User: The target is the protein with UniProt accession A9BAB2: MRQRLTVSESKAIFHKEFPFVVPAVYRRLVDELIVELNLLKNQERFVADGVFAIGLTSIFLDFTKGYKPENQKGILLEAICKCTGFSASNLEQIALEAKKLANGLNTNEIKSLITDNNRDEKESTYKLINKNNHYSRIIAIGIYKLVDMQSNGFNKEEATENSYLDLVNNFGYTKERVEKDVNLYKSSLDKIEKALELIEMNIKDEKRRNKERVSRTKPGQ

The starting design is a 120-residue minibinder: SDEELYQRAESLKESGQFDQARDIFSRVVQRYPDHAKAWRELGRTLQEMGDYQRAVDSFRQAISMNPEDVDAYKRMAESLRRMGQYWEAIEMYWRALEINPDDEQIYRAMEEAYRLYYEE

Backbone model:
Amino acid sequence: MRQRLTVSESKAIFHKEFPFVVPAVYRRLVDELIVELNLLKNQERFVADGVFAIGLTSIFLDFTKGYKPENQKGILLEAICKCTGFSASNLEQIALEAKKLANGLNTNEIKSLITDNNRDEKESTYKLINKNNHYSRIIAIGIYKLVDMQSNGFNKEEATENSYLDLVNNFGYTKERVEKDVNLYKSSLDKIEKALELIEMNIKDEKRRNKERVSRTKPGQ
Amino acid sequence: SDEELYQRAESLKESGQFDQARDIFSRVVQRYPDHAKAWRELGRTLQEMGDYQRAVDSFRQAISMNPEDVDAYKRMAESLRRMGQYWEAIEMYWRALEINPDDEQIYRAMEEAYRLYYEE
């Protein structure tokens, strides 16, 4: 029988591995990833494949764009992975390999890479793209990002949405579920970007008020 | 008196007379719509009766008046989960964790909600 870490136990390991303060704006991201990774680690059908790795690394990078100090981002990802039984360096390498494999492929070519129990694949191809992996929001974002990379940053909203949804059934998921999770991701990313803008505006306003306060007290003496 | 009415409704709820408790708490919140505790207790009563939608509505009122009420968030999440609104339940659990970040009970309930969300 396999022992399962509780979220509290994983968070204790996280704080040991990340001995810095996580700014409040990022705490939900960190805790949410720990909860989801903890759940996935113990799922029989779960494979940390290329689509999952793209999803996880993309979510982390997108949500931590404003993270300061910059040199702690790598340590943060490492701590999140380690406290849930994953290797950040391994997942980053798998994501890179999957991105290279998918680069320049159209949707139909990607469909041909999606196989269940492929015995004759090159080791990296079999491990990178699997049908019927245990579903998660992380994989939904991985599918979305996989197609987004096809467009080379070209952003036609209708084409982008239709393109990734065309793959969903090939992975063994429903379009409704994946689309819902991608839309939740976009909404959450917009919220954190707006929160960071407000924090920056408040810091600038506080500095301006402090300069004005100091000016008023000194000239009148 | 209004305090006596509230106390009677609490007593009825504790004795399992949920219909009567609901009716009295409903009158209290109609007369005093900013009574955060009465909204929360109405929500708890409705939850015991299996009326999860009205429970959620009552807890939302309590939260609007006391946004630090961890119990109201937790119970709202439980009612949402019972209605199969798993993502909405997860969001309420996260709000409770913003207030009380080390509550193991909340994390276990939220982990169950994530499991249900993915296993449909």
């Amino acid at each position: 029988m396999r022992q399962r870490l509780t979220v509290s136990e994983s968070k204790a390991i996280f704080h040991k591995e990340f001995p810095f303060v996580v700014p409040a704006v990022y705490r939900r991201l960190v805790d949410e990833l720990i909860v989801e990774l903890n759940l996935l680690k113990n799922q029989e059908r779960f494979v940390a494949d290329g689509v999952f790795a793209i999803g996880l690394t993309s979510i982390f990078l997108d949500f931590t764009k404003g993270y300061k100090p910059e040199n702690q981002k790598g340590i943060l990802l490492e701590a999140i992975c380690k406290c849930t039984g994953f290797s950040a360096s391994n997942l980053e390498q798998i994501a890179l390999e999957a991105k290279k494999l998918a680069n320049g492929l159209n949707t139909n070519e990607i469909k041909s890479l999606i196989t269940d129990n492929n015995r004759d694949e090159k080791e990296s191809t079999y491990k990178l793209i699997n049908k019927n992996n245990h579903y998660s929001r992380i994989i939904a974002i991985g599918i979305y990002k996989l197609v987004d990379m096809q467009s080379n940053g070209f952003n036609k909203e209708e084409a982008t949405e239709n393109s990734y949804l065309d793959l969903v059934n090939n992975f063994g998921y429903t379009k409704e579920r994946v689309e819902k999770d991608v839309n939740l991701y976009k909404s959450s990313l917009d919220k954190i970007e707006k929160a960071l803008e407000l924090i920056e505006m408040n810091i600038k306003d506080e500095k301006r008020r402090n300069k004005e306060r100091v000016s008023r007290t000194k000239p009148g003496q | 008196s209004d305090e006596e009415l509230y106390q009677r409704a609490e007593s009825l709820k504790e004795s399992g007379q949920f219909d009567q408790a609901r009716d009295i708490f409903s009158r209290v919140v109609q007369r005093y719509p900013d009574h955060a505790k009465a909204w929360r207790e109405l929500g708890r009563t409705l939850q015991e009766m299996g009326d999860y939608q009205r429970a959620v509505d009552s807890f939302r009122q309590a939260i609007s008046m006391n946004p630090e009420d961890v119990d109201a968030y937790k119970r709202m999440a439980e009612s949402l989960r019972r209605m199969g609104q798993y993502w909405e339940a997860i969001e309420m659990y996260w709000r409770a964790l913003e207030i009380n970040p080390d509550d193991e009970q909340i994390y276990r309930a939220m982990e169950e909600a994530y499991r249900l969300y993915y296993e449909e």

How does it sit on the target?

Advisor: It docks mainly through its sixth and seventh helices. On helix 6, Trp87 lies against target Arg137 and Leu184, Glu91 forms a salt bridge with target Arg28, and Trp94 covers target Arg28, Asp31, Glu32 and Val35. Helix 7 presents Tyr107, Tyr114, Tyr117 and Tyr118, which combine packing with hydrogen bonds. All structures and outcomes here are computed, and none is confirmed by experiment.

User: The first trial changes helix 7 with Met110Leu and Tyr118Trp. Would you tag it better, worse or a tie?

Advisor: Met110 rests on target Val35, while Tyr118 lies along target Tyr135, Ser136 and Arg137, hydrogen-bonding to Glu36 and the Arg137 backbone. The prediction is better, so this variant becomes the template, the design that further substitutions build on. Leu110 has no steady target contact, and Trp118 moves onto target Leu39, Leu40 and His134. Covering those leucines may help, but the two substitutions' effects cannot be separated.

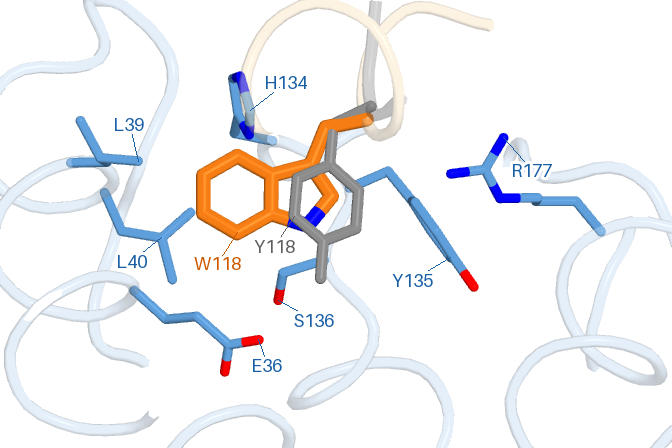
Tyr118Trp, with the old side chain gray, the new one orange, and target residues including Glu36, Leu39, Leu40 and His134 blue. In every panel, a dashed line is a polar contact in that particular model; a bond that most other predictions lack is treated as absent in the text.

User: Does Glu91Tyr with Trp118Val gain or lose affinity?

Advisor: Glu91 pairs with target Arg28, and Trp118 covers the target's leucine patch. The variant loses a great deal of predicted affinity, so the template stays. No reliable pose emerges, though removing both a salt bridge and a broad ring is a plausible cause.

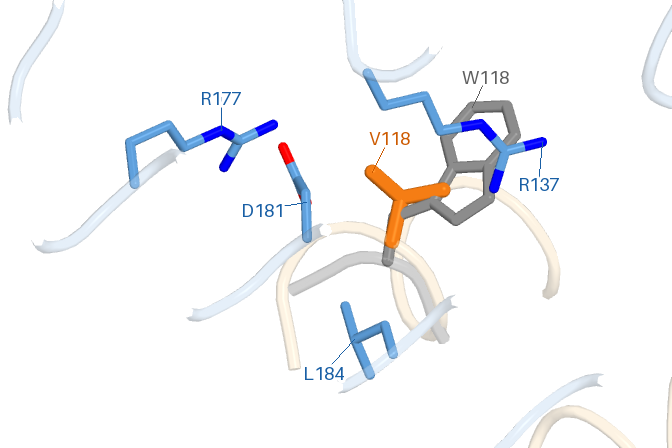
Trp118Val, with the template overlaid on the variant's pose, near target Arg137, Arg177, Asp181 and Leu184.

User: Does Trp94Arg with Tyr107Gln enhance binding?

Advisor: Trp94 spans the target helix from Arg28 to Val35, and Tyr107 touches target Val7 and Val35 and hydrogen-bonds to Lys11. Predicted binding falls sharply, and neither substitution is kept. The binder cannot be placed with confidence. Flexible polar chains probably make poor replacements for rings on this partly nonpolar surface.

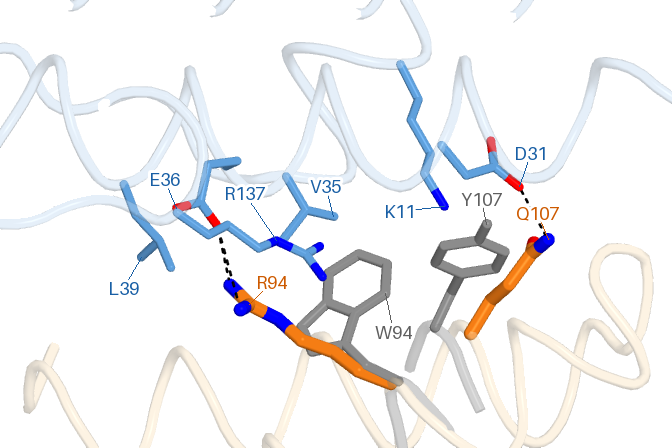
Trp94Arg and Tyr107Gln, with the template overlaid on the variant's pose, near target Lys11, Asp31 and Val35.

User: In the model, does Arg115Glu with Trp118Tyr tighten or loosen the complex?

Advisor: Arg115, on helix 7, has no steady partner, and Trp118 sits on target Leu39, Leu40 and His134. The modelled complex tightens, and both substitutions enter the template. Glu115 touches target Leu39, and Tyr118 recovers its original hydrogen bonds. Binder Tyr107 and Tyr114 also regain bonds to target Asp31 and Glu32, respectively. This restored network may explain the gain, though neither substitution is tested alone.

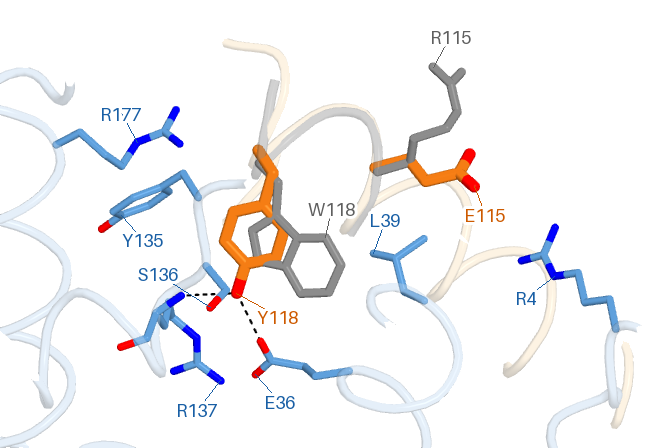
Trp118Tyr and Arg115Glu among target Glu36, Leu39, Tyr135, Ser136 and Arg137.

User: Is Trp87Gln with Tyr118Ile better, worse or a tie?

Advisor: Trp87 leans on target Arg137 and Leu184, and Tyr118 bonds to target Glu36 and the Arg137 backbone. The prediction is far worse, and the template stands. Gln87 hydrogen-bonds to target Lys180 and Asp181, while Ile118 shifts to target Leu40 and His134. These contacts apparently cannot make up for the lost rings and tyrosine hydrogen bonds.

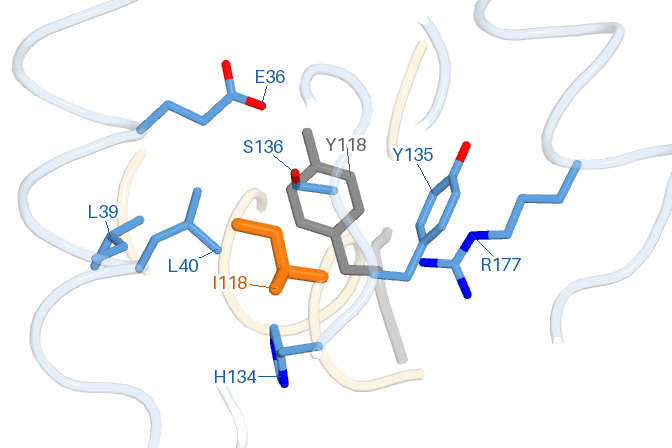
Tyr118Ile beside target Glu36, Leu40, His134 and Tyr135.

User: Tell me whether Trp94Tyr with Glu120Asp gains or loses affinity.

Advisor: Trp94 covers target Arg28, Asp31, Glu32 and Val35, and the binder's terminal Glu120 pairs with target Arg177. Predicted affinity is about unchanged, so the template remains. Tyr94 keeps those contacts except Val35, and the shorter Asp120 only grazes target Arg177. This suggests that a smaller ring suffices at 94 and that the terminal salt bridge matters little.

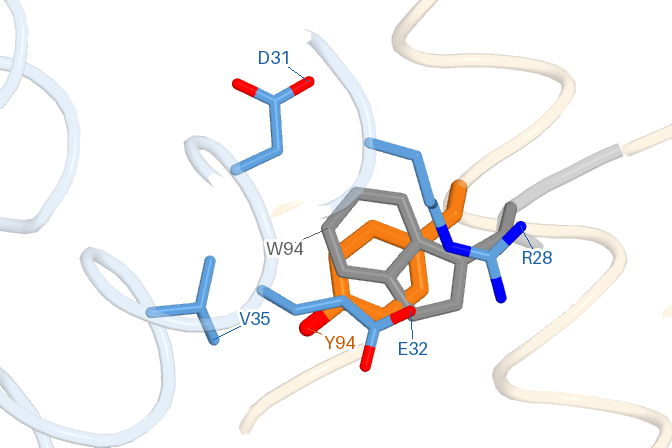
Trp94Tyr against target Arg28, Asp31, Glu32 and Val35.

User: Do Tyr114Phe, Glu115Arg and Glu119Asp together enhance binding?

Advisor: Tyr114 hydrogen-bonds to target Glu32 and touches Val35 and Glu36, Glu115 meets target Leu39, and Glu119 has no steady contact. Computed binding is essentially unaltered, and the substitutions are dropped. The binder adopts a different pose, with Phe114 on target Asp31, Glu32 and Val35, Arg115 brushing target Arg28, and Asp119 unengaged. That shift obscures what the lost hydroxyl contributes.

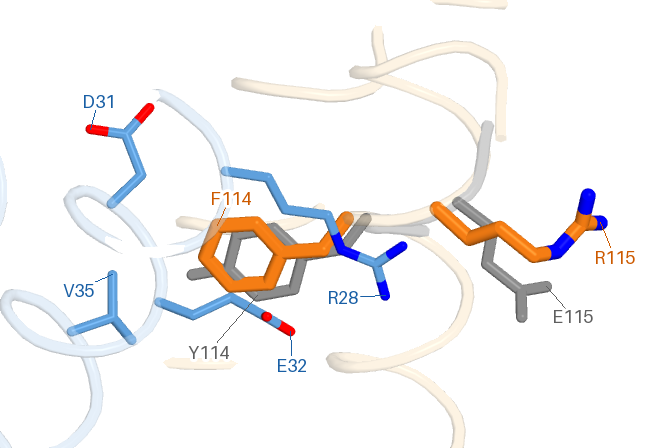
Tyr114Phe and Glu115Arg, with the template overlaid on the variant's pose, near target Arg28, Asp31, Glu32 and Val35.

User: Does Trp87Phe with Glu115Arg tighten or loosen the modelled complex?

Advisor: Trp87 contacts target Arg137 and Leu184, and Glu115 contacts target Leu39. The complex is predicted to tighten, making this the template. Phe87 rests on target Lys180 and Leu184, and Arg115 keeps the Leu39 contact. Binder Glu91 now reaches target Leu184 and forms a salt bridge with Arg137. The smaller ring may make room for it, although this trial does not isolate that effect.

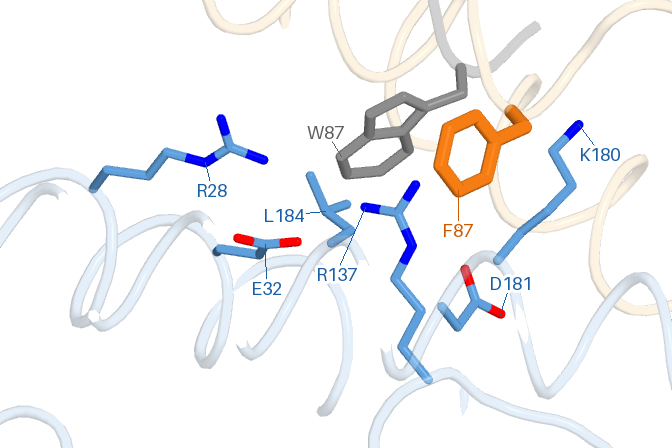
Trp87Phe near target Arg137, Lys180, Asp181 and Leu184.

User: How would you tag Phe87Tyr, Arg108Gln and Arg115Gln together: better, worse or tie?

Advisor: Phe87 touches target Lys180 and Leu184, Arg108 on helix 7 has no steady partner, and Arg115 touches target Leu39. It is a predicted tie, leaving the template in place. Tyr87 retains target Leu184, Gln108 stays free, and Gln115 retains target Leu39. Binder Glu91 loses its bridge to target Arg137 while binder Glu120 gains one to target Arg177, so the changes may cancel.

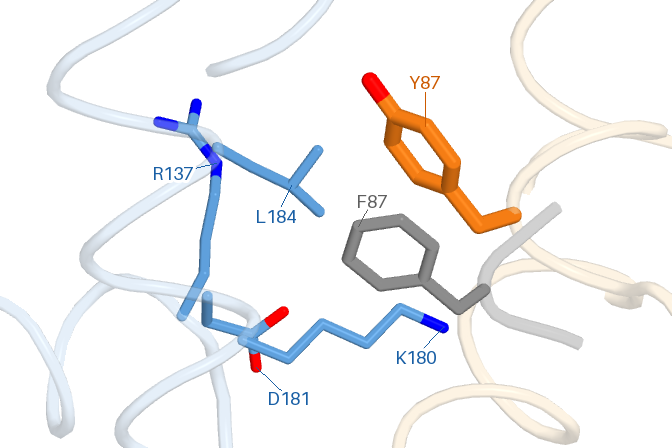
Phe87Tyr beside target Arg137, Lys180, Asp181 and Leu184.

User: Does Phe87Tyr with Glu119Tyr gain or lose affinity?

Advisor: Phe87 sits as before, and Glu119, late in helix 7, skims target Gln43. Expected affinity hardly moves, so neither is kept. Tyr87 again touches target Leu184, while Tyr119 lies against target Leu39 and His134 and hydrogen-bonds to Gln43. Losses elsewhere may offset this, including binder Glu91's bridge to target Arg137.

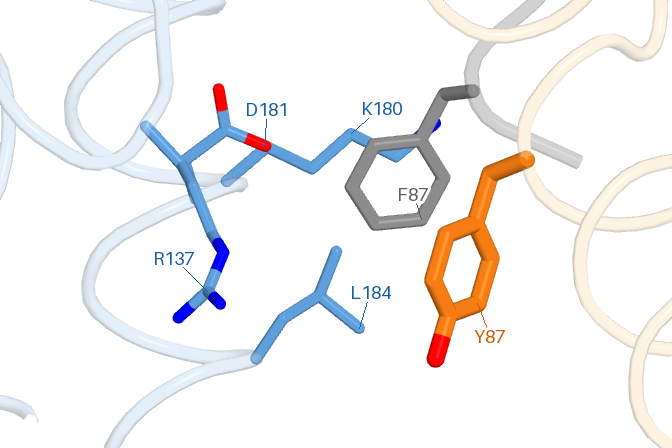
Phe87Tyr with target Arg137, Lys180, Asp181 and Leu184.

User: Does Tyr107Asn with Arg115Tyr enhance binding?

Advisor: Tyr107 touches target Val7 and Val35 and bonds to Lys11 and Asp31, while Arg115 rests on target Leu39. Predicted binding is greatly reduced, and the template holds. Asn107 keeps only the bond to target Lys11, and Tyr115 scarcely reaches target Leu39 and Gln43. Uncovering the valines is a likely cost, though the change at 115 may contribute.

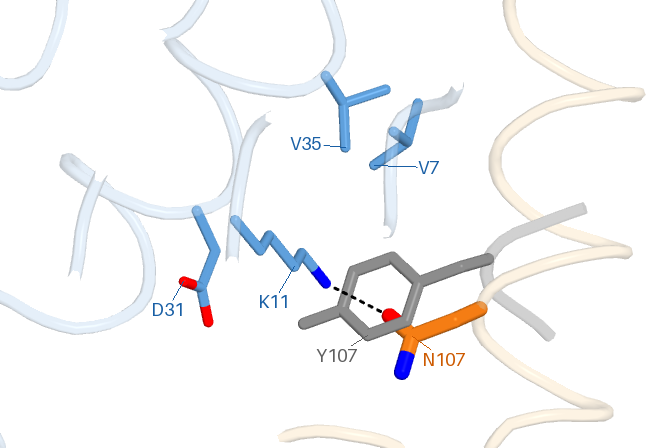
Tyr107Asn among target Val7, Lys11, Asp31 and Val35.

User: In the model, does Trp94Lys with Glu98Tyr tighten or loosen the complex?

Advisor: Trp94 covers its patch from target Arg28 to Val35, and Glu98, also on helix 6, grazes target Arg27. The modelled complex loosens greatly, and both are discarded. The binder relocates, placing Lys94 against target Glu206 and near the like-charged Arg209, with Tyr98 on target Arg213. Losing the ring at 94 may undermine the original docking, but that is not isolated here.

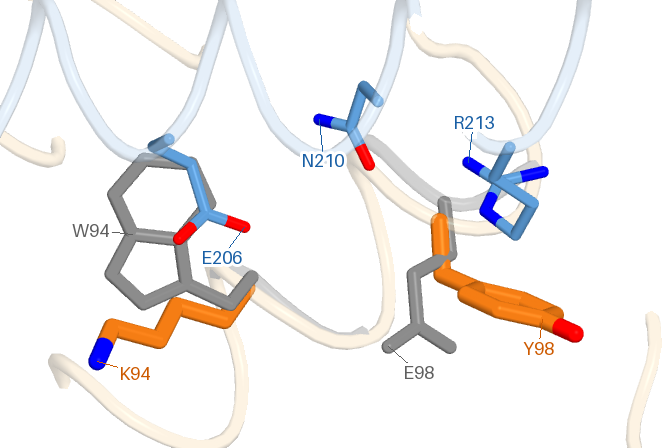
Trp94Lys and Glu98Tyr, with the template overlaid on the variant's pose, near target Glu206, Asn210 and Arg213.

User: Is Phe87Tyr with Tyr107Phe better, worse or a tie?

Advisor: Phe87 meets target Lys180 and Leu184, and Tyr107 covers the target valines while bonding to Lys11 and Asp31. The prediction is better, and both join the template. Phe107 nestles against target Val7, Lys11, Asp31 and Val35 without those bonds. Tyr87 touches target Leu184, and binder Glu91 again loses target Arg137. The ring at 107 seems to matter more than its hydroxyl, but the contacts do not explain the gain.

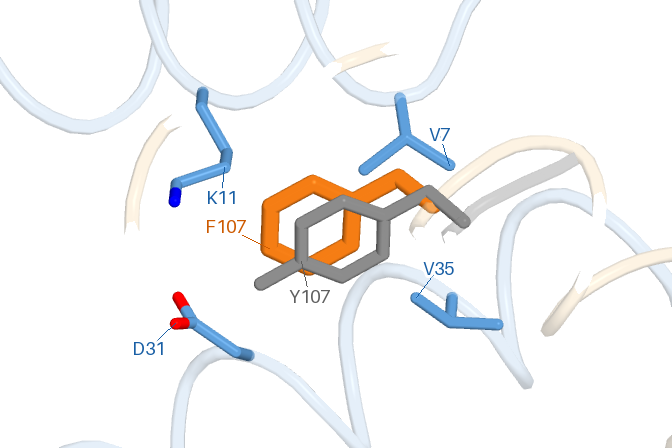
Tyr107Phe against target Val7, Lys11, Asp31 and Val35.

User: Does Tyr118Lys alone gain or lose affinity?

Advisor: Tyr118 lies along target Tyr135, Ser136 and Arg137, bonding to Glu36 and the Arg137 backbone. Predicted affinity drops steeply, so the template keeps tyrosine. There is no trustworthy pose to inspect. Lysine could in principle pair with target Glu36, but presumably cannot reproduce the ring's fit.

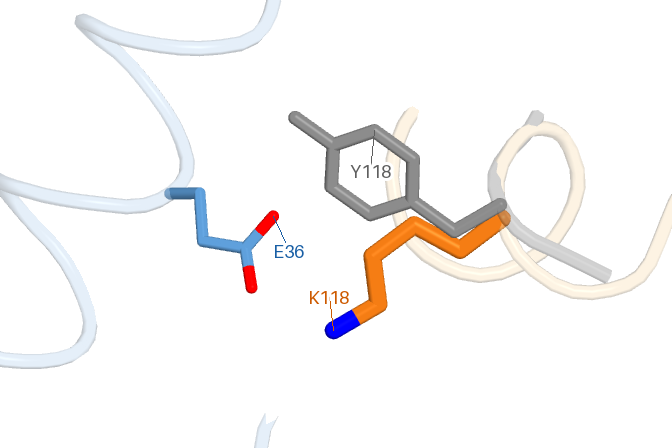
Tyr118Lys, with the template overlaid on the variant's pose, near target Glu36.

User: Which design is best overall?

Advisor: The current template, predicted to be far better than the start: SDEELYQRAESLKESGQFDQARDIFSRVVQRYPDHAKAWRELGRTLQEMGDYQRAVDSFRQAISMNPEDVDAYKRMAESLRRMGQYYEAIEMYWRALEINPDDEQIFRALEEAYRLYYEE

Its net substitutions are Trp87Tyr, Tyr107Phe and Met110Leu, and its interface is modelled with confidence.

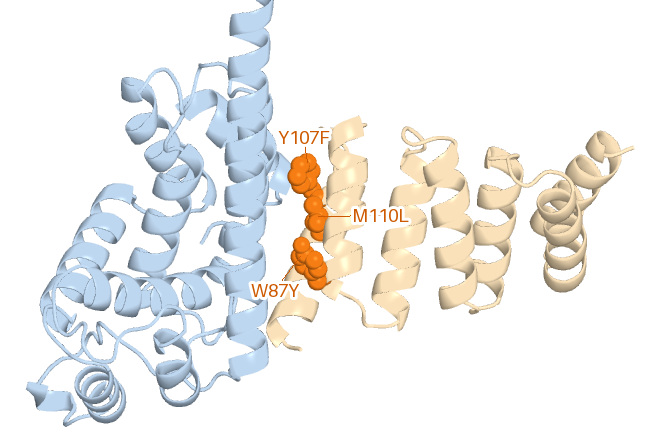
The whole final complex, with the target pale blue, the binder pale orange, and side chains that differ from the start as orange spheres.

User: What does this target want from a binder?

Advisor: The predictions favor aromatic side chains along binder helices 6 and 7. The clearest case is Tyr118, which bonds to target Glu36 and the Arg137 backbone, though tryptophan is also accommodated. Position 107 suits phenylalanine or tyrosine against target Val7 and Val35. Position 94 suits tryptophan or tyrosine over target Arg28, Asp31 and Glu32, and position 87 suits tyrosine or phenylalanine on target Leu184.

Around these rings, the best design keeps polar links from Glu91 to target Arg28, Glu111 to target Arg4, Tyr114 to target Glu32, and Tyr117 to target Arg177 and Asp181. Binder positions 108, 115, 119 and 120 appear more tolerant.

Avoid trading the rings at 94, 107 or 118 for aliphatic, amide or charged side chains. Every such variant tried is predicted to bind far worse, although only Tyr118Lys shows this through a single substitution.